Fitting a nanobody to an acidic face of an HMA domain

How can a binder grip a surface crowded with negative charge? On this HMA domain-containing protein from Actinomycetota, glutamates lie among small nonpolar patches and exposed backbone. These groups give up water when covered, and each needs a suitable partner in return. All structures and outcomes here are computed, and none is measured.

The target: MSTSFVVEEAGCESCAALVRESLEPLGTVESVEIDEAADVSRVVLSGAVTEAEVGAALAEASEGVGHAYRVRPGSWSD

The starting nanobody: QVQLQESGGGLVQAGGSLRLSCAASGTTSNIRRTGWYRQAPGKEREFVAAILFRGTTLYADSVKGRFTISRDNAKNTVYLQMNSLKPEDTAVYYCAVSVFPPLSRSFDKYWGQGTQVTVSS

In silico complex, binder last:
Amino acid sequence: MSTSFVVEEAGCESCAALVRESLEPLGTVESVEIDEAADVSRVVLSGAVTEAEVGAALAEASEGVGHAYRVRPGSWSD
Amino acid sequence: QVQLQESGGGLVQAGGSLRLSCAASGTTSNIRRTGWYRQAPGKEREFVAAILFRGTTLYADSVKGRFTISRDNAKNTVYLQMNSLKPEDTAVYYCAVSVFPPLSRSFDKYWGQGTQVTVSS
Repeated sequence: MSTSFVVEEAGCESCAALVRESLEPLGTVESVEIDEAADVSRVVLSGAVTEAEVGAALAEASEGVGHAYRVRPGSWSD
Repeated sequence: QVQLQESGGGLVQAGGSLRLSCAASGTTSNIRRTGWYRQAPGKEREFVAAILFRGTTLYADSVKGRFTISRDNAKNTVYLQMNSLKPEDTAVYYCAVSVFPPLSRSFDKYWGQGTQVTVSS
């Protein structure tokens, strides 16, 4: 089962790399596509995962960095 | 379930060093992140440092260059080496682990009881 969503404040290479690593234990990260202009990363992830779990992992990834990573409201599609 | 035991705290003069340990026991194969947090009296708990599943390290700006987080997987232990300590580093230091499915929900953080670090001028 593939799930897609948009991560806000994640439009840089280092942001995308951290997002990927933070989500990897929740499921297989199939792709992370950076949109620098929109300052987001578009993620496709497979596995039995919920928006709440992804949100919690992103909140943890935001600790100690200058970004507030979160799932863009309305972007979750499974 | 994961159980955590912090150790290594104590009293140290400014400019000194301490190494904190966080020993994990129980179901440890599912840990995705181990973090250190601290709470000074009358303040909110704040993030200090973390080490992620694949070894990426993160640090709060206030400790960057002075603190180093590391992990010994054979002992299921995460360390926080604290150098060049300042009075503002005085706090109770907590370790916490975040786990991934199938063992628990992502909300499940397991906390130690904390270890006191006091830095005198």

Numbering is sequential along each chain, not by an antibody scheme. Initially the binder's Arg32, Arg33, Arg54 and Lys109 pair with the target's Glu24, Glu60 and Glu63, while its leucines and phenylalanines pack nearby. Each step makes one or more swaps in the parent, the best design so far, and is compared with it. Swaps are always in the binder.

What does Leu52Gly do in CDR2?

Prediction: The variant is predicted to bind worse. Leu52 packs against the target's Glu21, whereas the glycine version has no reliable pose. Losing the side chain probably leaves a gap and loosens the loop. The parent stays.

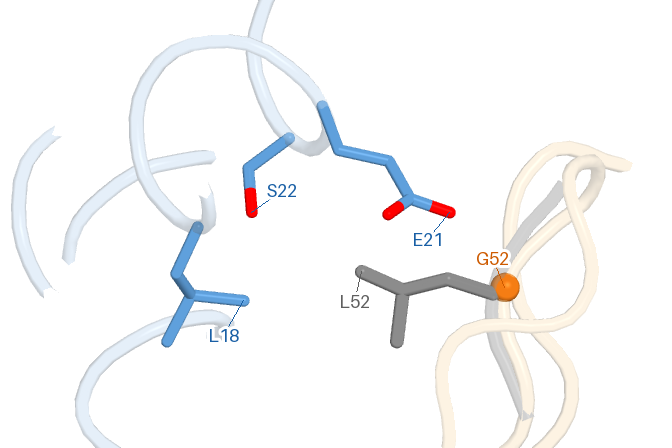
Leu52Gly laid onto the parent's pose near target Leu18, Glu21 and Ser22, with old side chains gray, new ones orange and target residues blue. Only one of the repeated predictions is pictured each time, with dashes for its possible hydrogen bonds; the text follows the consensus of the predictions, so the two can differ.

What comes of Tyr59His in CDR2 with Phe100Tyr and Pro101Ile in CDR3?

Prediction: The predicted effect is positive, and this becomes the parent. Tyr100 keeps phenylalanine's packing on the target's Pro25, reaches Leu26 and hydrogen-bonds to the Pro25 backbone. Tyr59 only grazed the target, and neither His59 nor either residue at 101 touches it steadily. The binder's Arg32 trades Glu60 for Glu24 and the Glu21 backbone, while its Thr56 loses a bond to Glu21. No single swap can take the credit.

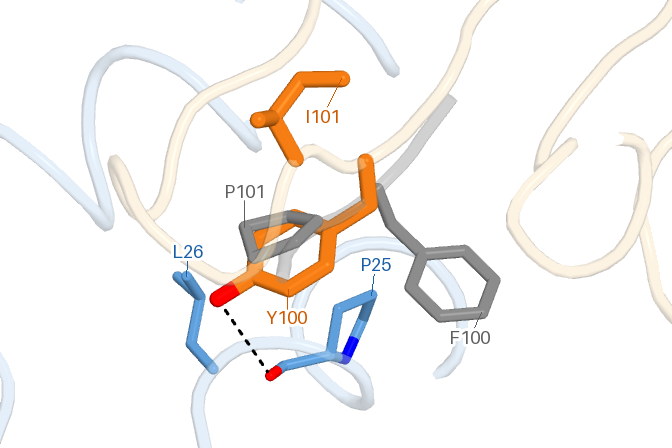
Phe100Tyr and Pro101Ile near target Pro25 and Leu26, with the old binder laid onto the new pose.

How do Phe53Leu and Leu58Gln in CDR2 fare alongside Arg105Lys in CDR3?

Prediction: This combination is expected to bind worse and is dropped. Position 53 keeps its backbone bond to the target's Glu21, and Gln58 adds contacts with Leu18 and Ala61. Lys105 retains arginine's salt bridge to Glu53 and bond to the Ala48 backbone, but loses the Leu26 backbone. Lysine's single amino group may span less than arginine's broad tip, though the cause is not isolated.

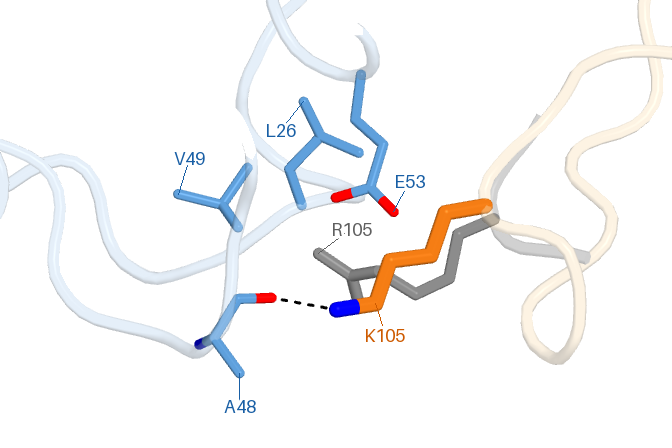
Arg105Lys beside target Leu26, Ala48, Val49 and Glu53.

What about Ser98Glu in CDR3?

Prediction: The predicted effect is negative, so serine stays. Ser98 hydrogen-bonds to the target's Glu60. With glutamate the pose becomes uncertain, plausibly because a longer, negative side chain now faces another acid.

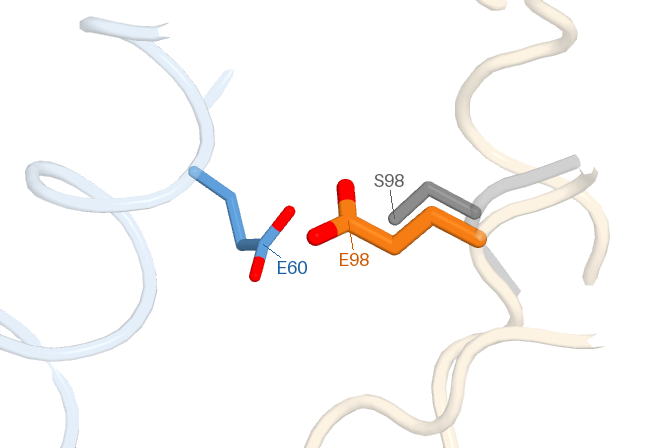
Ser98Glu beside target Glu60.

How does the interface respond to Arg105Leu?

Prediction: Modelled binding is far worse, and the swap is discarded. Arg105 ties the target's Glu53 to the backbone of Leu26 and Ala48. Leucine offers neither charge nor side-chain hydrogen bonds, which likely explains why no dependable pose emerges.

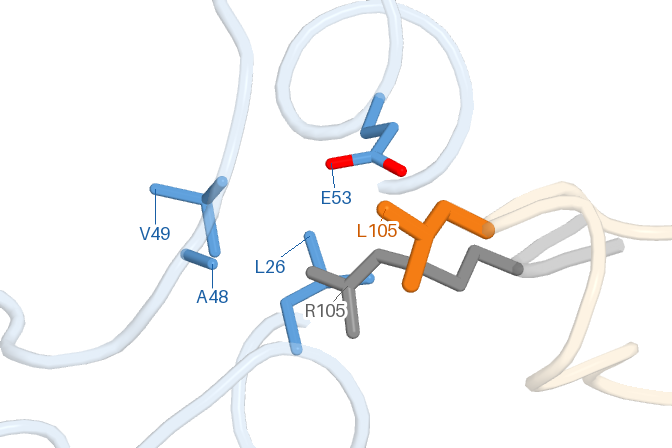
Arg105Leu near target Leu26, Ala48, Val49 and Glu53.

What happens when Arg32Tyr in CDR1 accompanies Ser98Tyr?

Prediction: The pair is predicted to bind far worse and is not kept. In the parent, Arg32 engages the target's Glu21, Glu24 and Pro25, and Ser98 bonds to Glu60. The variant cannot be placed with confidence. Lost charge at 32, crowding at 98, or both could be responsible.

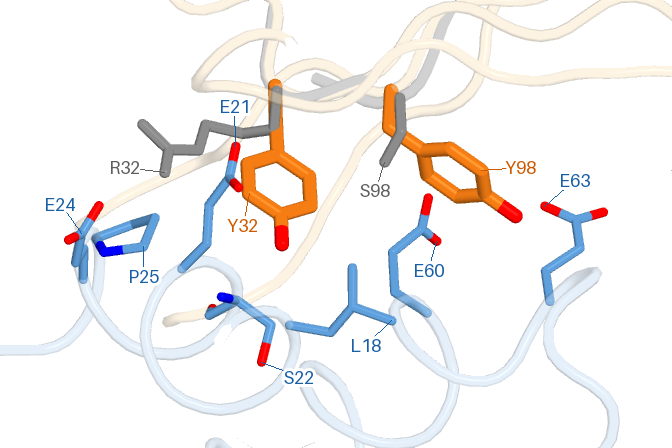
Arg32Tyr and Ser98Tyr laid onto the parent's pose, near target residues including Glu21, Glu24, Pro25 and Glu60.

Where do Arg32Lys, Leu58Lys and Phe107Ala lead?

Prediction: The predicted effect is strongly negative, leaving the parent in place. Lys32 preserves the charge but not the shape of arginine. Lys58 puts a charge where leucine rests on the target's Val65, and Ala107 removes a CDR3 ring from Pro25 and Ala57. The pose is unresolved and the blame cannot be divided, but extra positive charge evidently need not help on an acidic target.

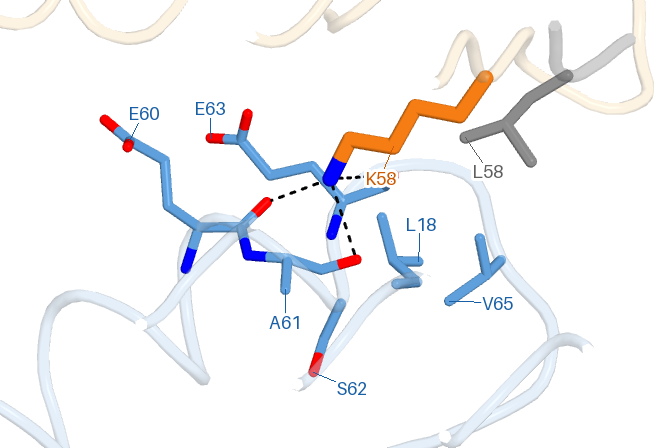
Leu58Lys near target residues including Leu18, Ala61 and Val65.

What is the effect of Arg32Ala with Tyr100Phe?

Prediction: The design is expected to bind worse, so neither swap is retained. Ala32 only brushes the target's Pro25, giving up the Glu24 salt bridge and the Glu21 backbone bond. Phe100 still packs on Pro25 and Leu26 but lacks the hydroxyl that bonded to Pro25. Either loss could matter.

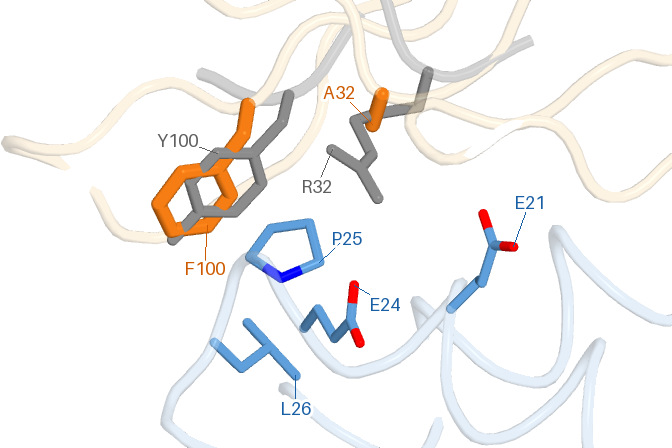
Arg32Ala and Tyr100Phe with target Glu21, Glu24, Pro25 and Leu26.

And Arg32Asn alone?

Prediction: Here the predicted effect is negative, and arginine remains. Asn32 makes only glancing contact with the target's Pro25 and Glu60, leaving Glu21 and Glu24 behind. This isolated swap suggests that polarity is insufficient and that the position benefits from arginine's reach and charge.

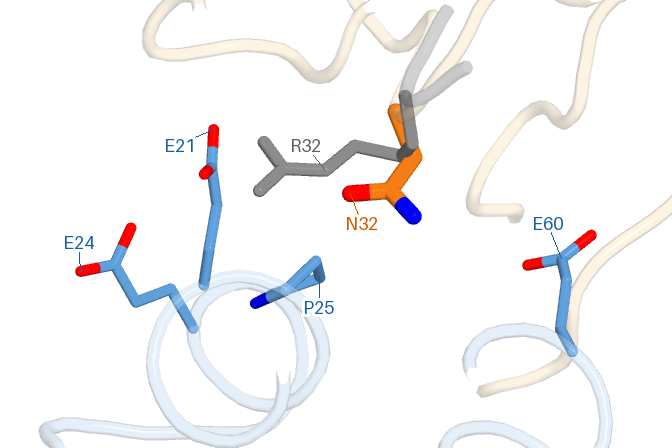
Arg32Asn among target Glu21, Glu24, Pro25 and Glu60.

What follows from Arg105Ala?

Prediction: The variant is predicted to bind far worse and is set aside. A methyl group cannot replace arginine's bonds to the target's Leu26, Ala48 and Glu53, and no trustworthy pose appears. Since alanine and leucine both do badly, the missing polar network is a likelier cause than size alone.

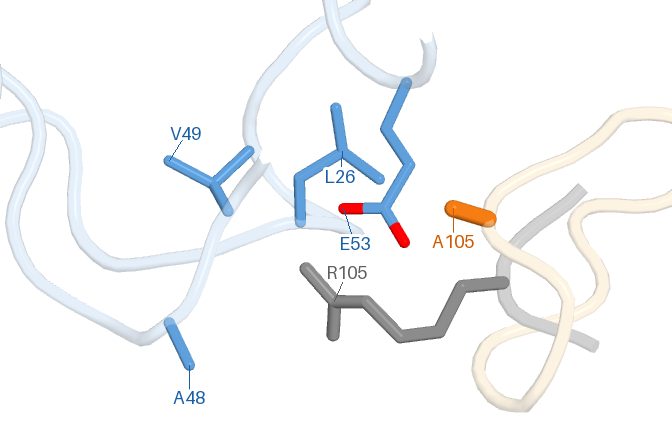
Arg105Ala laid onto the parent's pose near target Leu26, Ala48, Val49 and Glu53.

What does Lys109Glu do in CDR3?

Prediction: Its predicted effect is large and negative, so lysine stays. Lys109 forms a salt bridge with the target's Glu63, with Glu60 close by. Reversing the charge presumably turns attraction into repulsion, and the pose is no longer well defined.

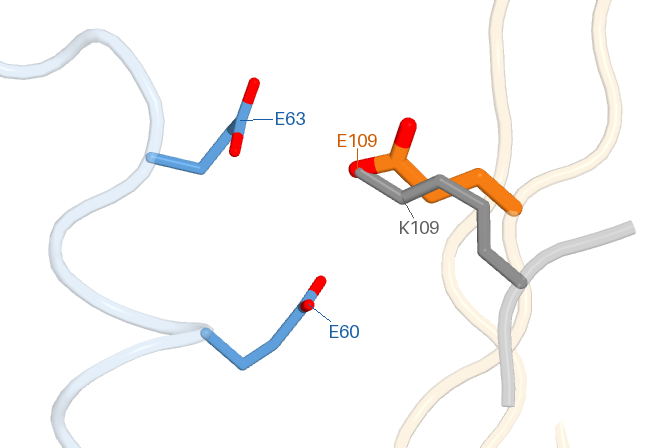
Lys109Glu near target Glu60 and Glu63.

How does Tyr100Phe fare with Ser104Thr in CDR3?

Prediction: This pair is predicted to bind better and becomes the parent. Phe100 loses the hydrogen bond to the target's Pro25 but keeps packing on Pro25 and Leu26. Neither serine nor threonine at 104 holds a steady contact, although the binder's Arg105 now also packs on Leu26. The contacts do not clearly explain the gain. They do suggest that the hydroxyl at 100 is dispensable, which points to Arg32Ala as the likelier cost in the earlier pairing.

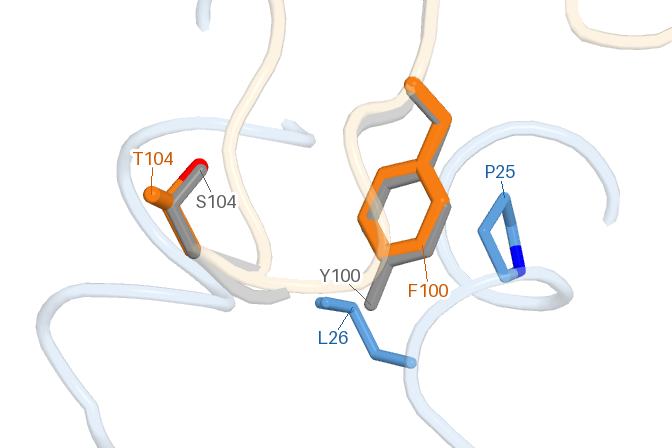
Tyr100Phe and Ser104Thr near target Pro25 and Leu26.

What comes of Phe53Tyr?

Prediction: Expected binding is essentially unchanged, and the parent stands. Both residues bond to the target's Glu21 through their own backbone, and the added hydroxyl finds no partner on the target.

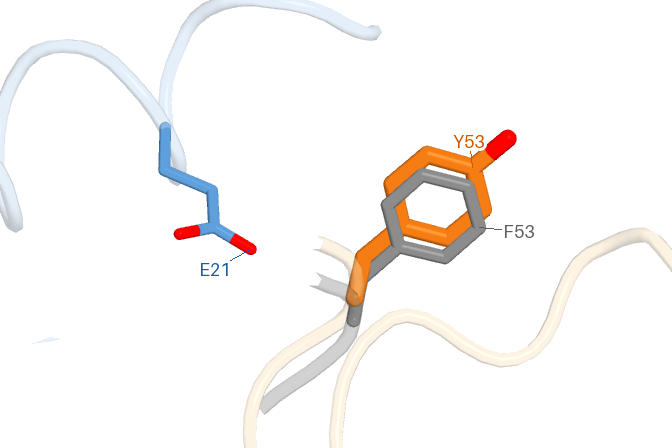
Phe53Tyr beside target Glu21.

And Phe53Val?

Prediction: The predicted effect is about neutral, so phenylalanine is kept. Valine preserves the backbone bond to the target's Glu21 and adds packing there without clear benefit. An aromatic ring seems unnecessary at this position.

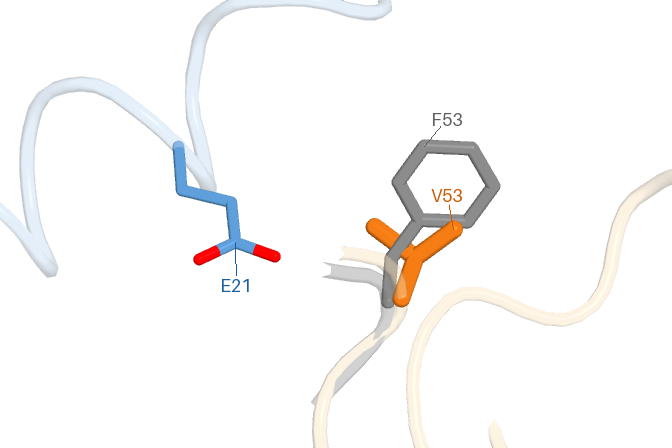
Phe53Val beside target Glu21.

What happens with Phe107Tyr?

Prediction: The design is predicted to bind better, and it takes over as parent. The ring still packs on the target's Ala57 and Glu60, while Tyr107 also packs on Ser22 and hydrogen-bonds to its backbone. The binder's Arg33 shifts too, leaving Glu63 and the Glu60 backbone for a Glu60 salt bridge, a Ser22 hydrogen bond and packing on Leu18. The hydroxyl probably helps by finding a partner without sacrificing the ring's fit, and the rearrangement may contribute.

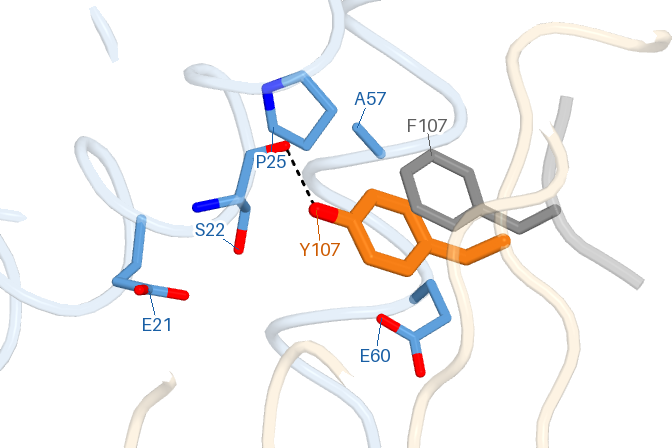
Phe107Tyr among target Glu21, Ser22, Pro25, Ala57 and Glu60.

What results from Phe53Gly with Phe100Ala?

Prediction: The predicted effect is sharply negative, and the parent is retained. Ala100 removes the ring covering the target's Pro25 and Leu26, and no convincing pose remains. Given the tolerance at 53, that ring is the stronger suspect, but glycine could also loosen the backbone that bonds to Glu21.

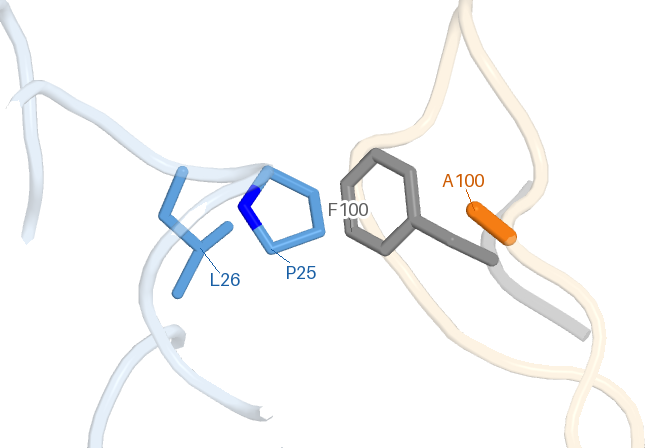
Phe100Ala laid onto the parent's pose near target Pro25 and Leu26.

How do Ser98Lys and Lys109His fare together?

Prediction: They are expected to bind worse and are not carried forward. Lys98 replaces serine's bond to the target's Glu60 with a bond to its backbone and salt bridges to Glu60 and Glu63. His109 gives up lysine's bridges to those same acids, managing only a hydrogen bond to Glu60. The binder's Arg33 also loses its hold on Leu18, Ser22 and Glu60. Relocating the charge may disturb that neighbour, though the swaps cannot be judged separately.

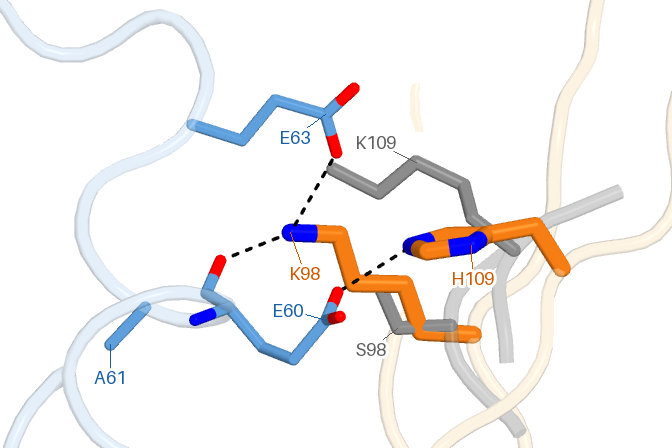
Ser98Lys and Lys109His near target Glu60, Ala61 and Glu63.

Which design is best overall? It is the parent established by Phe107Tyr, which has a confidently modelled interface and is predicted to bind far better than the start. It carries Tyr59His, Pro101Ile, Ser104Thr and Phe107Tyr, with position 100 back at phenylalanine.

Its sequence: QVQLQESGGGLVQAGGSLRLSCAASGTTSNIRRTGWYRQAPGKEREFVAAILFRGTTLHADSVKGRFTISRDNAKNTVYLQMNSLKPEDTAVYYCAVSVFIPLTRSYDKYWGQGTQVTVSS

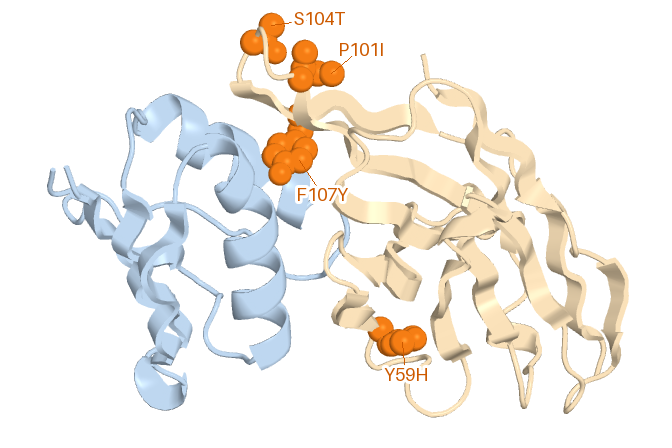
The whole final complex, with the target pale blue, the binder pale orange and side chains that differ from the start as orange spheres.

What does this target want from a binder? The predictions favor positive side chains in specific places: Arg105 at the target's Glu53 and the Leu26 and Ala48 backbone, Arg32 at Glu24 and the Glu21 backbone, and Lys109 at Glu60 and Glu63. The binder's Arg33 and Arg54 also form salt bridges, though neither is swapped.

Between these charges, the predictions favor Leu52 against the target's Ala17, Leu18 and Glu21, a ring at 100 over Pro25 and Leu26, and tyrosine at 107 reaching Ser22. Small, polar Ser98 suits Glu60, while position 53 works through its backbone and accepts phenylalanine, tyrosine or valine. The predictions argue against acids at 98 or 109, against stripping the charge from 32 or 105, and against cutting packing side chains down to alanine or glycine.